# A nanobody against an FCP1 homology domain protein

The surface covered by the binder combined short stretches of helix with loops rich in aspartate, and presented a tryptophan, a tyrosine and several basic side chains. It belonged to an FCP1 homology domain-containing protein from the Telluria group, and the sequence used may represent a single domain.

Target sequence: MENDDDMRHDTRSLVFLDMDDVLCLDDVHHSGLLLKIFEQTIPDYPEMWQRLVDFGAAENLRQLHAEFKPVYVISSSWATYLDREQMCEALTRTQLQFVVQNLHAEWRTPRALSSSRRDEIEGWLEAHREPSQPFIIIDDSWSGTCLAHSPLALDGHVVLCRSGFGFTKKRLKEACRQLQRQGAVGGSAPRER

Starting nanobody (VHH): QVQLVESGGGLVQAGGSLRLSCAASGRTDIIFTMAWFRQAPGKEREFVAAVNREGGTNYADSVKGRFTISRDNAKNTVFLQMNSLKPEDTAVYYCAAGLSDKRSTNPAAYKYWGQGTQVTVSS

Predicted complex (target, then binder):
Amino acid sequence: MENDDDMRHDTRSLVFLDMDDVLCLDDVHHSGLLLKIFEQTIPDYPEMWQRLVDFGAAENLRQLHAEFKPVYVISSSWATYLDREQMCEALTRTQLQFVVQNLHAEWRTPRALSSSRRDEIEGWLEAHREPSQPFIIIDDSWSGTCLAHSPLALDGHVVLCRSGFGFTKKRLKEACRQLQRQGAVGGSAPRER
Amino acid sequence: QVQLVESGGGLVQAGGSLRLSCAASGRTDIIFTMAWFRQAPGKEREFVAAVNREGGTNYADSVKGRFTISRDNAKNTVFLQMNSLKPEDTAVYYCAAGLSDKRSTNPAAYKYWGQGTQVTVSS
């Protein structure tokens, strides 16, 4: 029995990860600059990378990762104009290497097949989700408008961040509860009570 | 890769109505947010309204209740219905399109811009 085949049937939790208004909160150094930098129409400069991702939001995502060790699928407009290599570079430059290291082979939701964030995510789930695989969607009330009262939300899969606040400690607790209710376990299971 | 063409501007009496249209062409599959900005002579360009693919909307306080933004995804067209127009609404109105699905009133979030259409409201 090969270990690689066993890992392909791994039922690790999935996190559908939005970037804007979840991790990227800065009004000046925001994702609108990314395409210009990668197209070389403006110079690459360190402050953009230092400010693009909110430190607090990233630390909360690190905490989620430490507990559940999920696999990430990028559910963001960034994936429309960045390829995988560019996305991984942006994630690395913003100190999110753990997302890069745990990115799903089908790393992004479909861009060309959907009119809504919900359709994009449901399409990915239908095509690639392992049976009974736990998952959550971390999005915001602007890009995730259609998620708020969807069957996905009612079934406990959606965490919606507020505009301007992003992935707070409160949203982290909500994400953890939703994964726990689905029976998700990470690299170290919590003590039973 | 994206072109935006505004239409529907013109001269209108105070209290009147006007409907602006903006047609997008080219790589419209990468457009997530469409918006209207306006610029009066001697002033900075200011946010008016935005709509995302799913119909979520955001309005500047100065136009709430009077202006309605809408979007026809099949025709890649955004509209701005402007009611109860005031002389202070006089400006060049610009259509803008953004790759970022961030809720933003900052022009830097919008990569593609139209040439603008003049709206003049006389008293």

All structures and binding outcomes described here came from computation, with no experimental measurement behind them. Residues are numbered sequentially along each chain, without an antibody numbering scheme.

At the start, the nanobody's CDR1 loop lay against target T80, CDR2 against target W142, and CDR3 across a patch that included target D20, D21 and S31. At each step a script made one mutation in the template, meaning the best nanobody so far, and the result was compared with that template.

## Step 1: A109V

After A109V, the modelled interface was plausibly more stable, and the mutation was kept. In CDR3, alanine had only grazed target H30, whereas valine packed against target D27, suggesting that the larger side chain filled unused space. Elsewhere, the backbone of binder K102 gained a hydrogen bond to target W142, and binder S100 lost one to target D20.

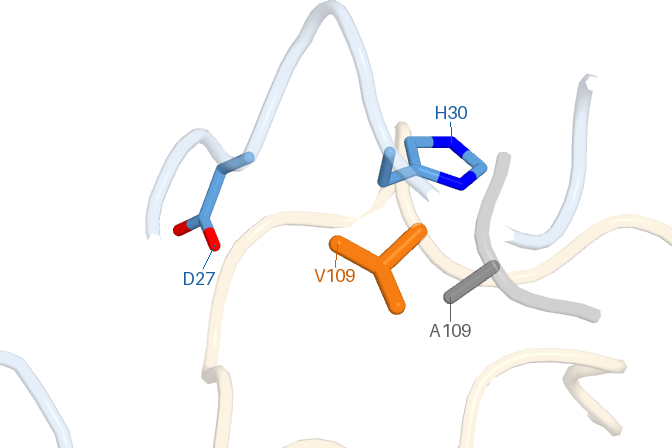
A109V near target D27 and H30, with the old side chain in gray, the new one in orange and target residues in blue. Dashes in these pictures mark polar contacts in a single prediction; the text goes by what most predictions agree on, which may be fewer bonds.

## Step 2: G56W

The prediction for G56W was probably a large loss in affinity, and the template stood. This CDR2 glycine had lightly touched target W142 and T145. With tryptophan, the nanobody could not be placed reliably, so crowding by the bulky ring was only a possible explanation.

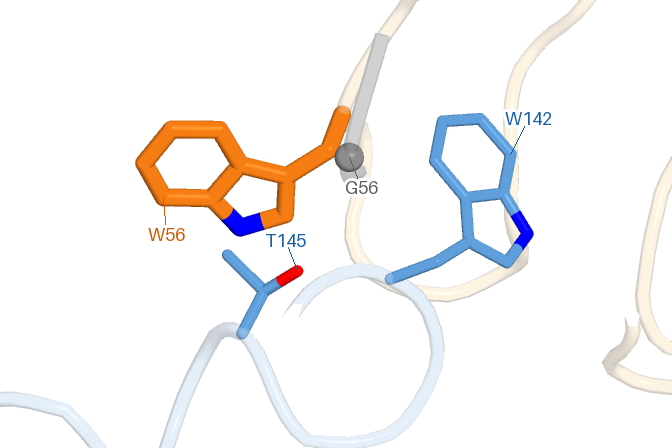
G56W beside target W142 and T145.

## Step 3: S104R

Under S104R, predicted binding was far worse, and serine stayed. Its hydroxyl had linked CDR3 to target D27 through a hydrogen bond. Arginine might seem a natural partner for aspartate, but the mutant gave no trustworthy bound structure. The site may have needed a short donor more than a complementary charge.

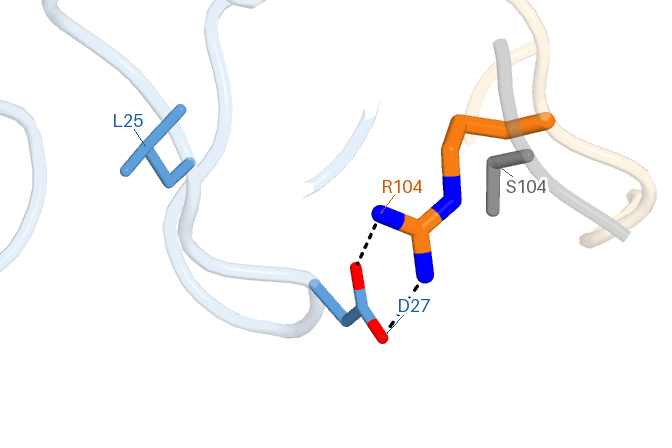
S104R with target L25 and D27.

## Step 4: S100G

S100G left the computed interface plausibly less stable and was discarded. The CDR3 serine had hydrogen-bonded to target S31, while glycine only brushed target D20, S31 and S77. Target W142 gained a hydrogen bond with binder T33 but lost the one with the K102 backbone. Either the missing side chain or a more flexible loop could have contributed.

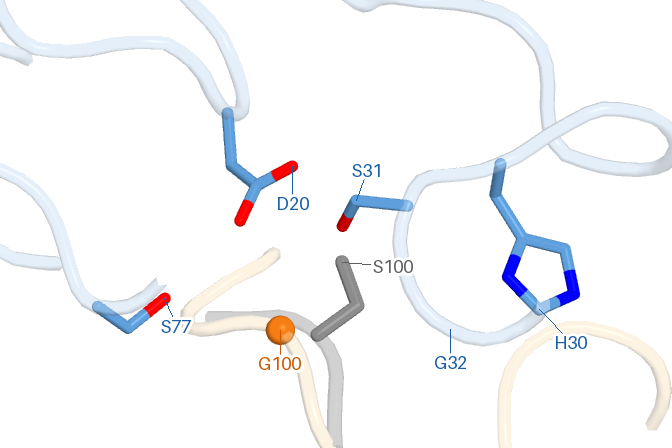
S100G among target D20, H30, S31, G32 and S77.

## Step 5: S100Y

S100Y read as a probable large loss in predicted affinity and was not kept. Tyrosine rested against target S31 and G32 without serine's hydrogen bond. Despite some new contacts elsewhere, binder S104 and N106 lost contacts with target D27, and binder K102 lost its bond to target W142. The ring may have pushed CDR3 out of position.

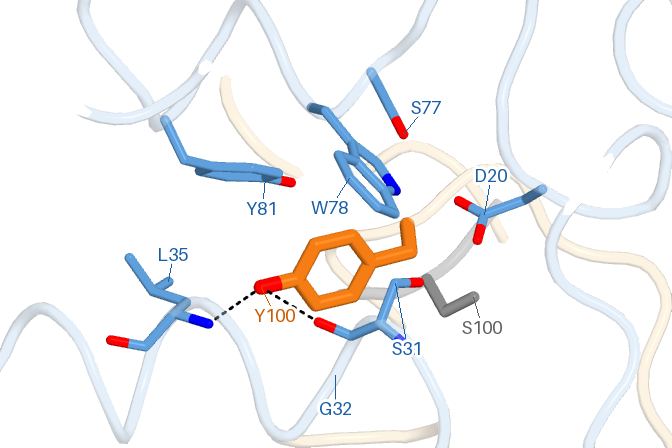
S100Y with surrounding target residues, including S31, G32 and Y81.

## Step 6: N52L

With N52L, modelled binding was far worse, so asparagine remained. Both side chains packed against target W142 from CDR2, but only the asparagine amide could hydrogen-bond to its backbone. Binder D101 and K102 also lost hydrogen bonds to that tryptophan, and D101 came close to the like charges of target D18 and D20. The amide seemed to help align both loops.

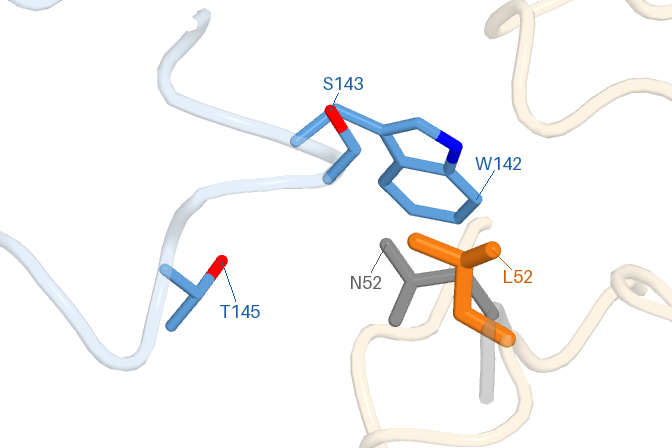
N52L beside target W142, S143 and T145.

## Step 7: S100A

After S100A, the predicted interface was plausibly as stable as before, and the template was unchanged. Alanine gave up the hydrogen bond to target S31 and made only glancing contacts. That bond therefore appeared dispensable, and glycine's earlier penalty more likely reflected added flexibility or the missing beta carbon.

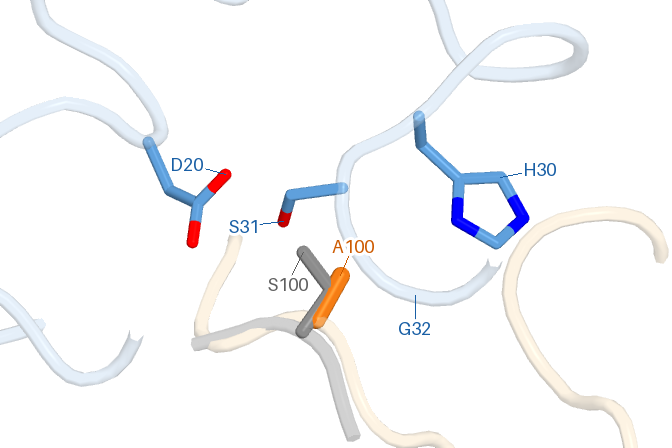
S100A among target D20, H30, S31 and G32.

## Step 8: R103V

For R103V, the calculation indicated a probable steep loss in affinity, and arginine was retained. This CDR3 residue had packed against target W142 and S163 while its backbone bonded to target D21. The valine mutant had no dependable binding geometry. A short, branched side chain presumably could not cover the same surface.

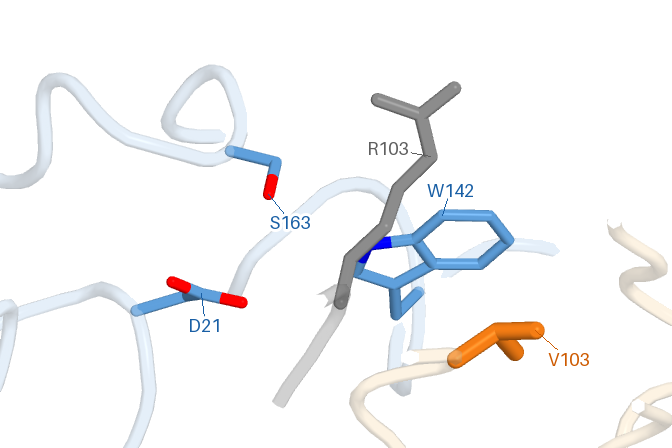
R103V with target D21, W142 and S163.

## Step 9: L99I

Under L99I, predicted binding was better, and the mutation joined A109V in the template. Leucine in CDR3 had contacted target G32 and L35, while isoleucine contacted G32 and Y81. Since the two are hydrophobic isomers, the gain probably came from shape, with the relocated branch fitting better beside the tyrosine.

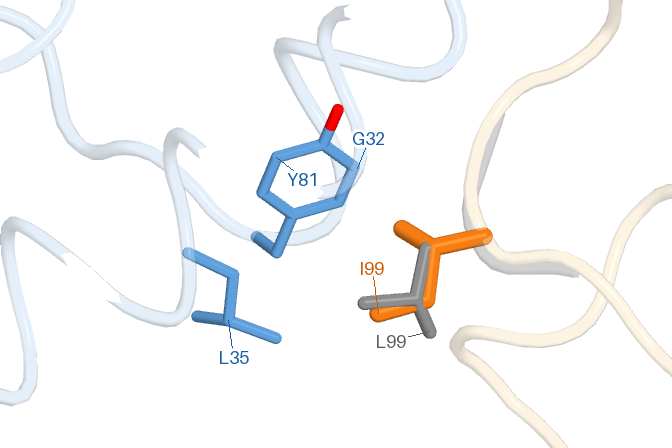
L99I near target G32, L35 and Y81.

## Step 10: V109A

The reversion V109A made the modelled interface plausibly much less stable, so valine stayed. Packing against target D27 gave way to a faint touch on target H30. Binder R27 lost a salt bridge to target E39, and binder K102 lost its backbone bond to target W142, although other contacts formed. That bond had arrived with valine in step 1, hinting that position 109 supported the wider loop.

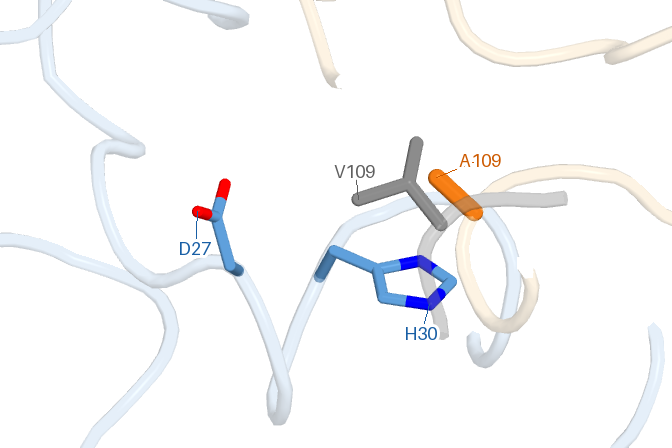
V109A beside target D27 and H30.

## Step 11: K102L

K102L probably cost affinity, according to the prediction, and was dropped. The CDR3 lysine had formed salt bridges with target D21 and D27 and hydrogen bonds to the backbone of target C24 and L25. Leucine offered only packing against D21, L25 and D27. This acidic pocket appeared to favor an ammonium group, whose polar interactions a hydrocarbon could not replace.

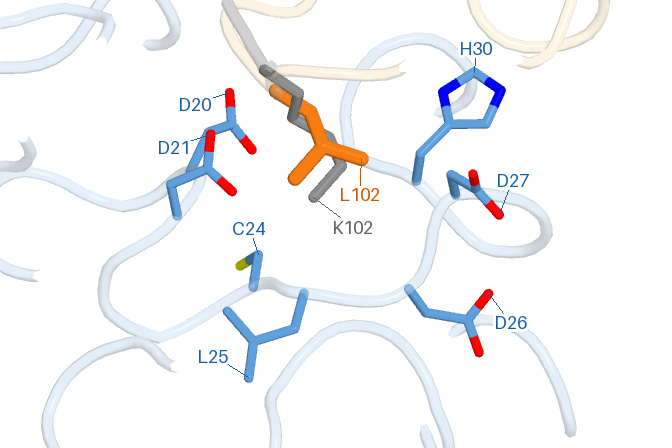
K102L among target residues including D21, C24, L25 and D27.

## Step 12: I30M

With I30M, computed binding was worse, and isoleucine was retained. It had only skimmed target L35 and Y81 from CDR1, whereas methionine packed against L35. The closer contact did not explain the result, though the accompanying loss of the salt bridge between binder R27 and target E39 may have mattered.

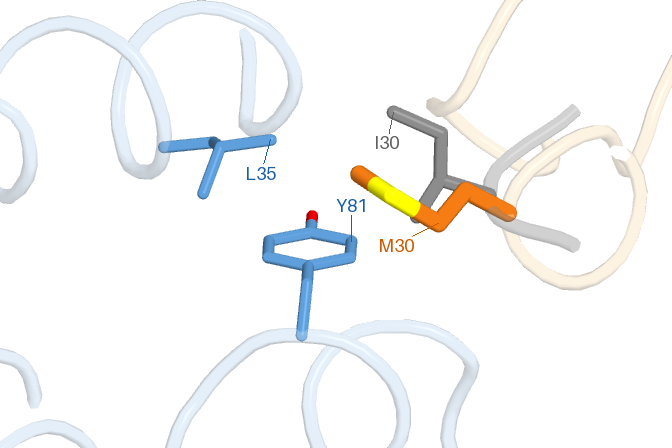
I30M near target L35 and Y81.

## Step 13: K111N

After K111N, the predicted interface was plausibly more stable, and the mutation entered the template alongside A109V and L99I. The CDR3 lysine had held its positive charge close to target K36. Neutral asparagine still packed against that residue, so the likely benefit was relief of repulsion with the contact preserved.

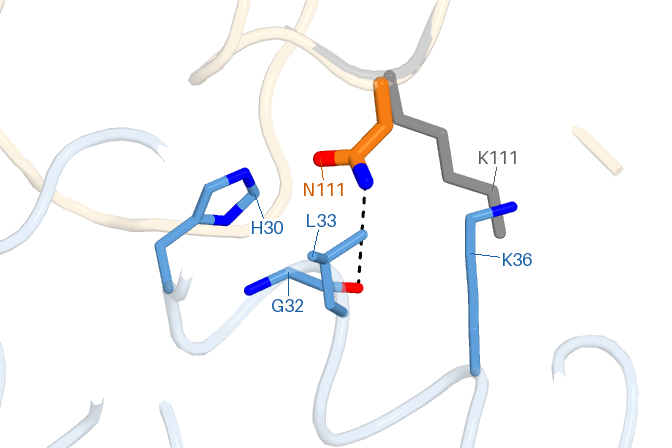
K111N with target H30, G32, L33 and K36.

## Step 14: T57Q

T57Q probably made no real difference to predicted affinity and was not adopted. Threonine and glutamine alike made only marginal contact with target W142. This CDR2 position seemed too peripheral for the longer side chain to matter.

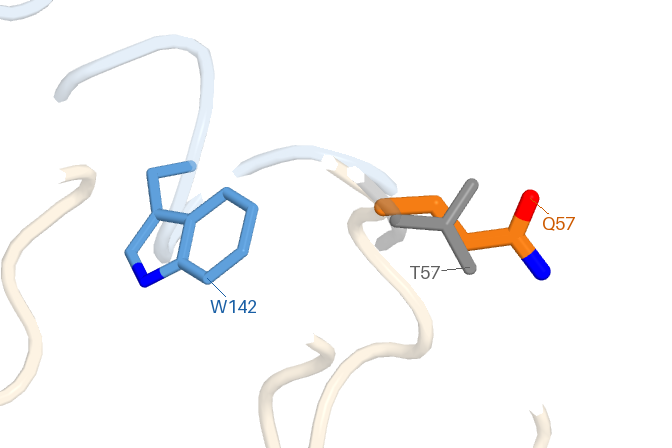
T57Q beside target W142.

## Step 15: A108L

Under A108L, modelled binding was essentially unaffected, and the template kept alanine. This CDR3 residue hydrogen-bonded to target H30 through its backbone, which leucine did too. The larger side chain added no contact, and binder K102 lost its packing against target D27 at no evident cost.

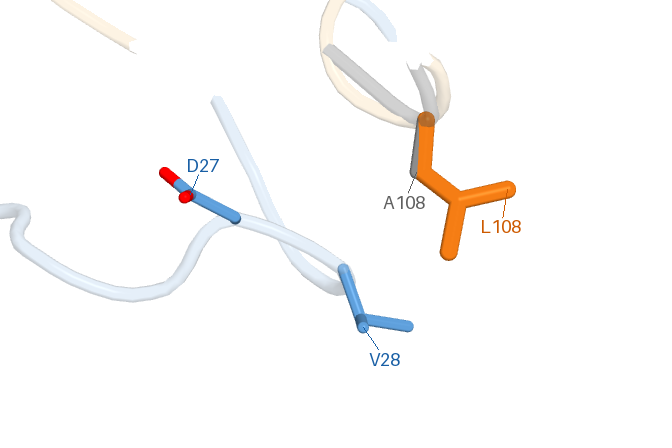
A108L near target D27 and V28.

## Step 16: V109I

V109I left the computed interface plausibly as stable as before, so valine remained. Isoleucine preserved the packing against target D27 and also reached target H30. Valine apparently already supplied the useful bulk at this position.

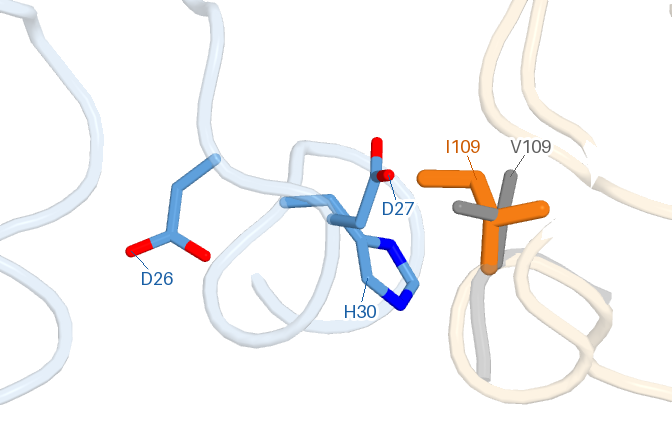
V109I with target D26, D27 and H30.

## Step 17: V109Q

The prediction for V109Q was probably a loss in affinity, and the mutation was set aside. Glutamine lay against target H30 instead of D27. Binder K102 meanwhile lost its salt bridge to target D21 and its hydrogen bond to the backbone of target C24. Together with the alanine and isoleucine variants, this suggested that a branched hydrophobic residue against D27 helped seat the lysine.

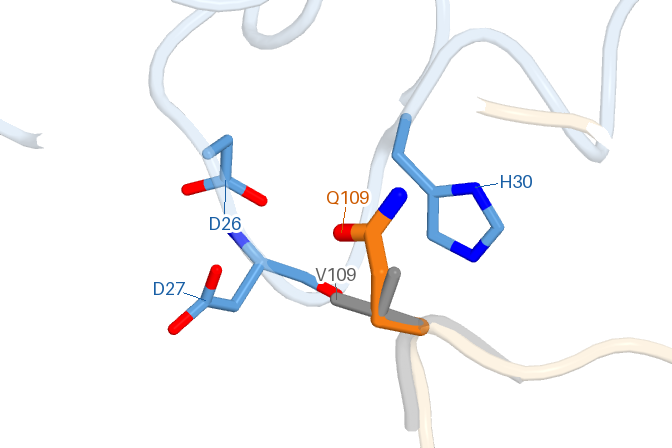
V109Q beside target D26, D27 and H30.

## Step 18: S100A

Under S100A, now made in the later template, predicted binding was about the same, and serine stayed. By this point serine hydrogen-bonded to target H30, S31 and G32. Alanine simply packed against H30, while binder T33 gained a bond to target W142. Those contacts may have compensated, or the serine's bonds may have offered little over bonds to water.

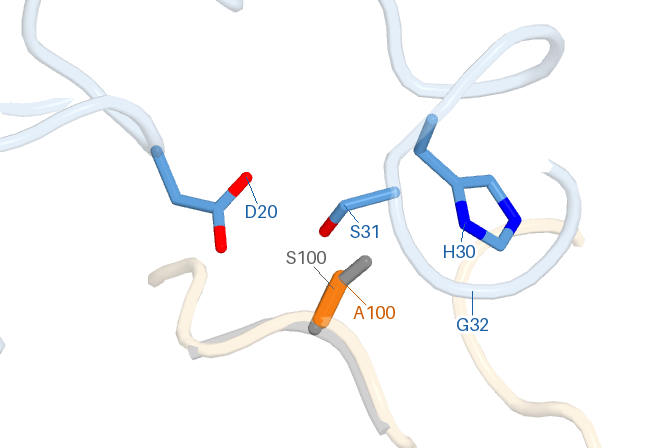
S100A with target D20, H30, S31 and G32.

## The resulting nanobody

The best design overall carried L99I, A109V and K111N, all in CDR3. Its predicted binding was far better than that of the starting nanobody, and its interface was modelled with confidence.

Final sequence: QVQLVESGGGLVQAGGSLRLSCAASGRTDIIFTMAWFRQAPGKEREFVAAVNREGGTNYADSVKGRFTISRDNAKNTVFLQMNSLKPEDTAVYYCAAGISDKRSTNPAVYNYWGQGTQVTVSS

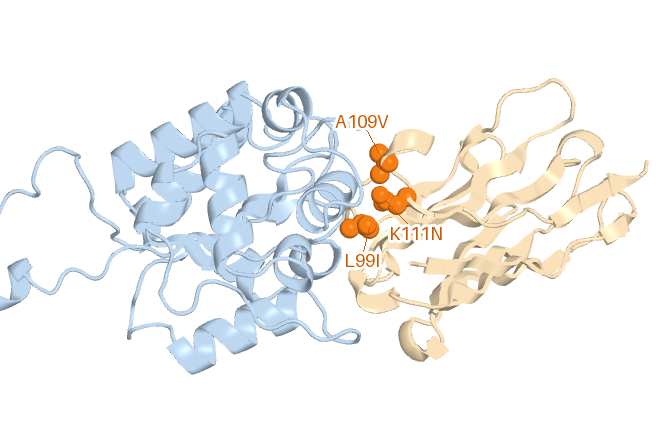
The final complex, with the target in pale blue, the nanobody in pale orange and the side chains of L99I, A109V and K111N as orange spheres.

## What the target asked of a binder

The predictions favored a binder that engaged both the target's acidic loop and its W142. At the acidic loop, they preferred a lysine at binder position 102 to bridge target D21 and D27, a small hydrogen-bonding serine at 104, and valine or isoleucine at 109. At the tryptophan, they preferred an asparagine at binder position 52 to bond with the backbone and the long arginine at 103 to pack alongside.

Against the target's helices, the models favored isoleucine over leucine at binder position 99, isoleucine over methionine at 30, and neutral asparagine at 111, opposite target K36. Binder position 100 suited serine or alanine, while 57 and 108 tolerated the larger residues tried without benefit.

The changes predicted to harm binding were bulky residues at binder positions 56, 100 and 104, glycine at 100, alanine or glutamine at 109, and hydrophobic replacements at 52, 102 and 103. A positive charge facing target K36 was also best avoided. Extra contact alone was a poor guide, and the computed gains came from small adjustments of hydrophobic shape and the removal of a like charge.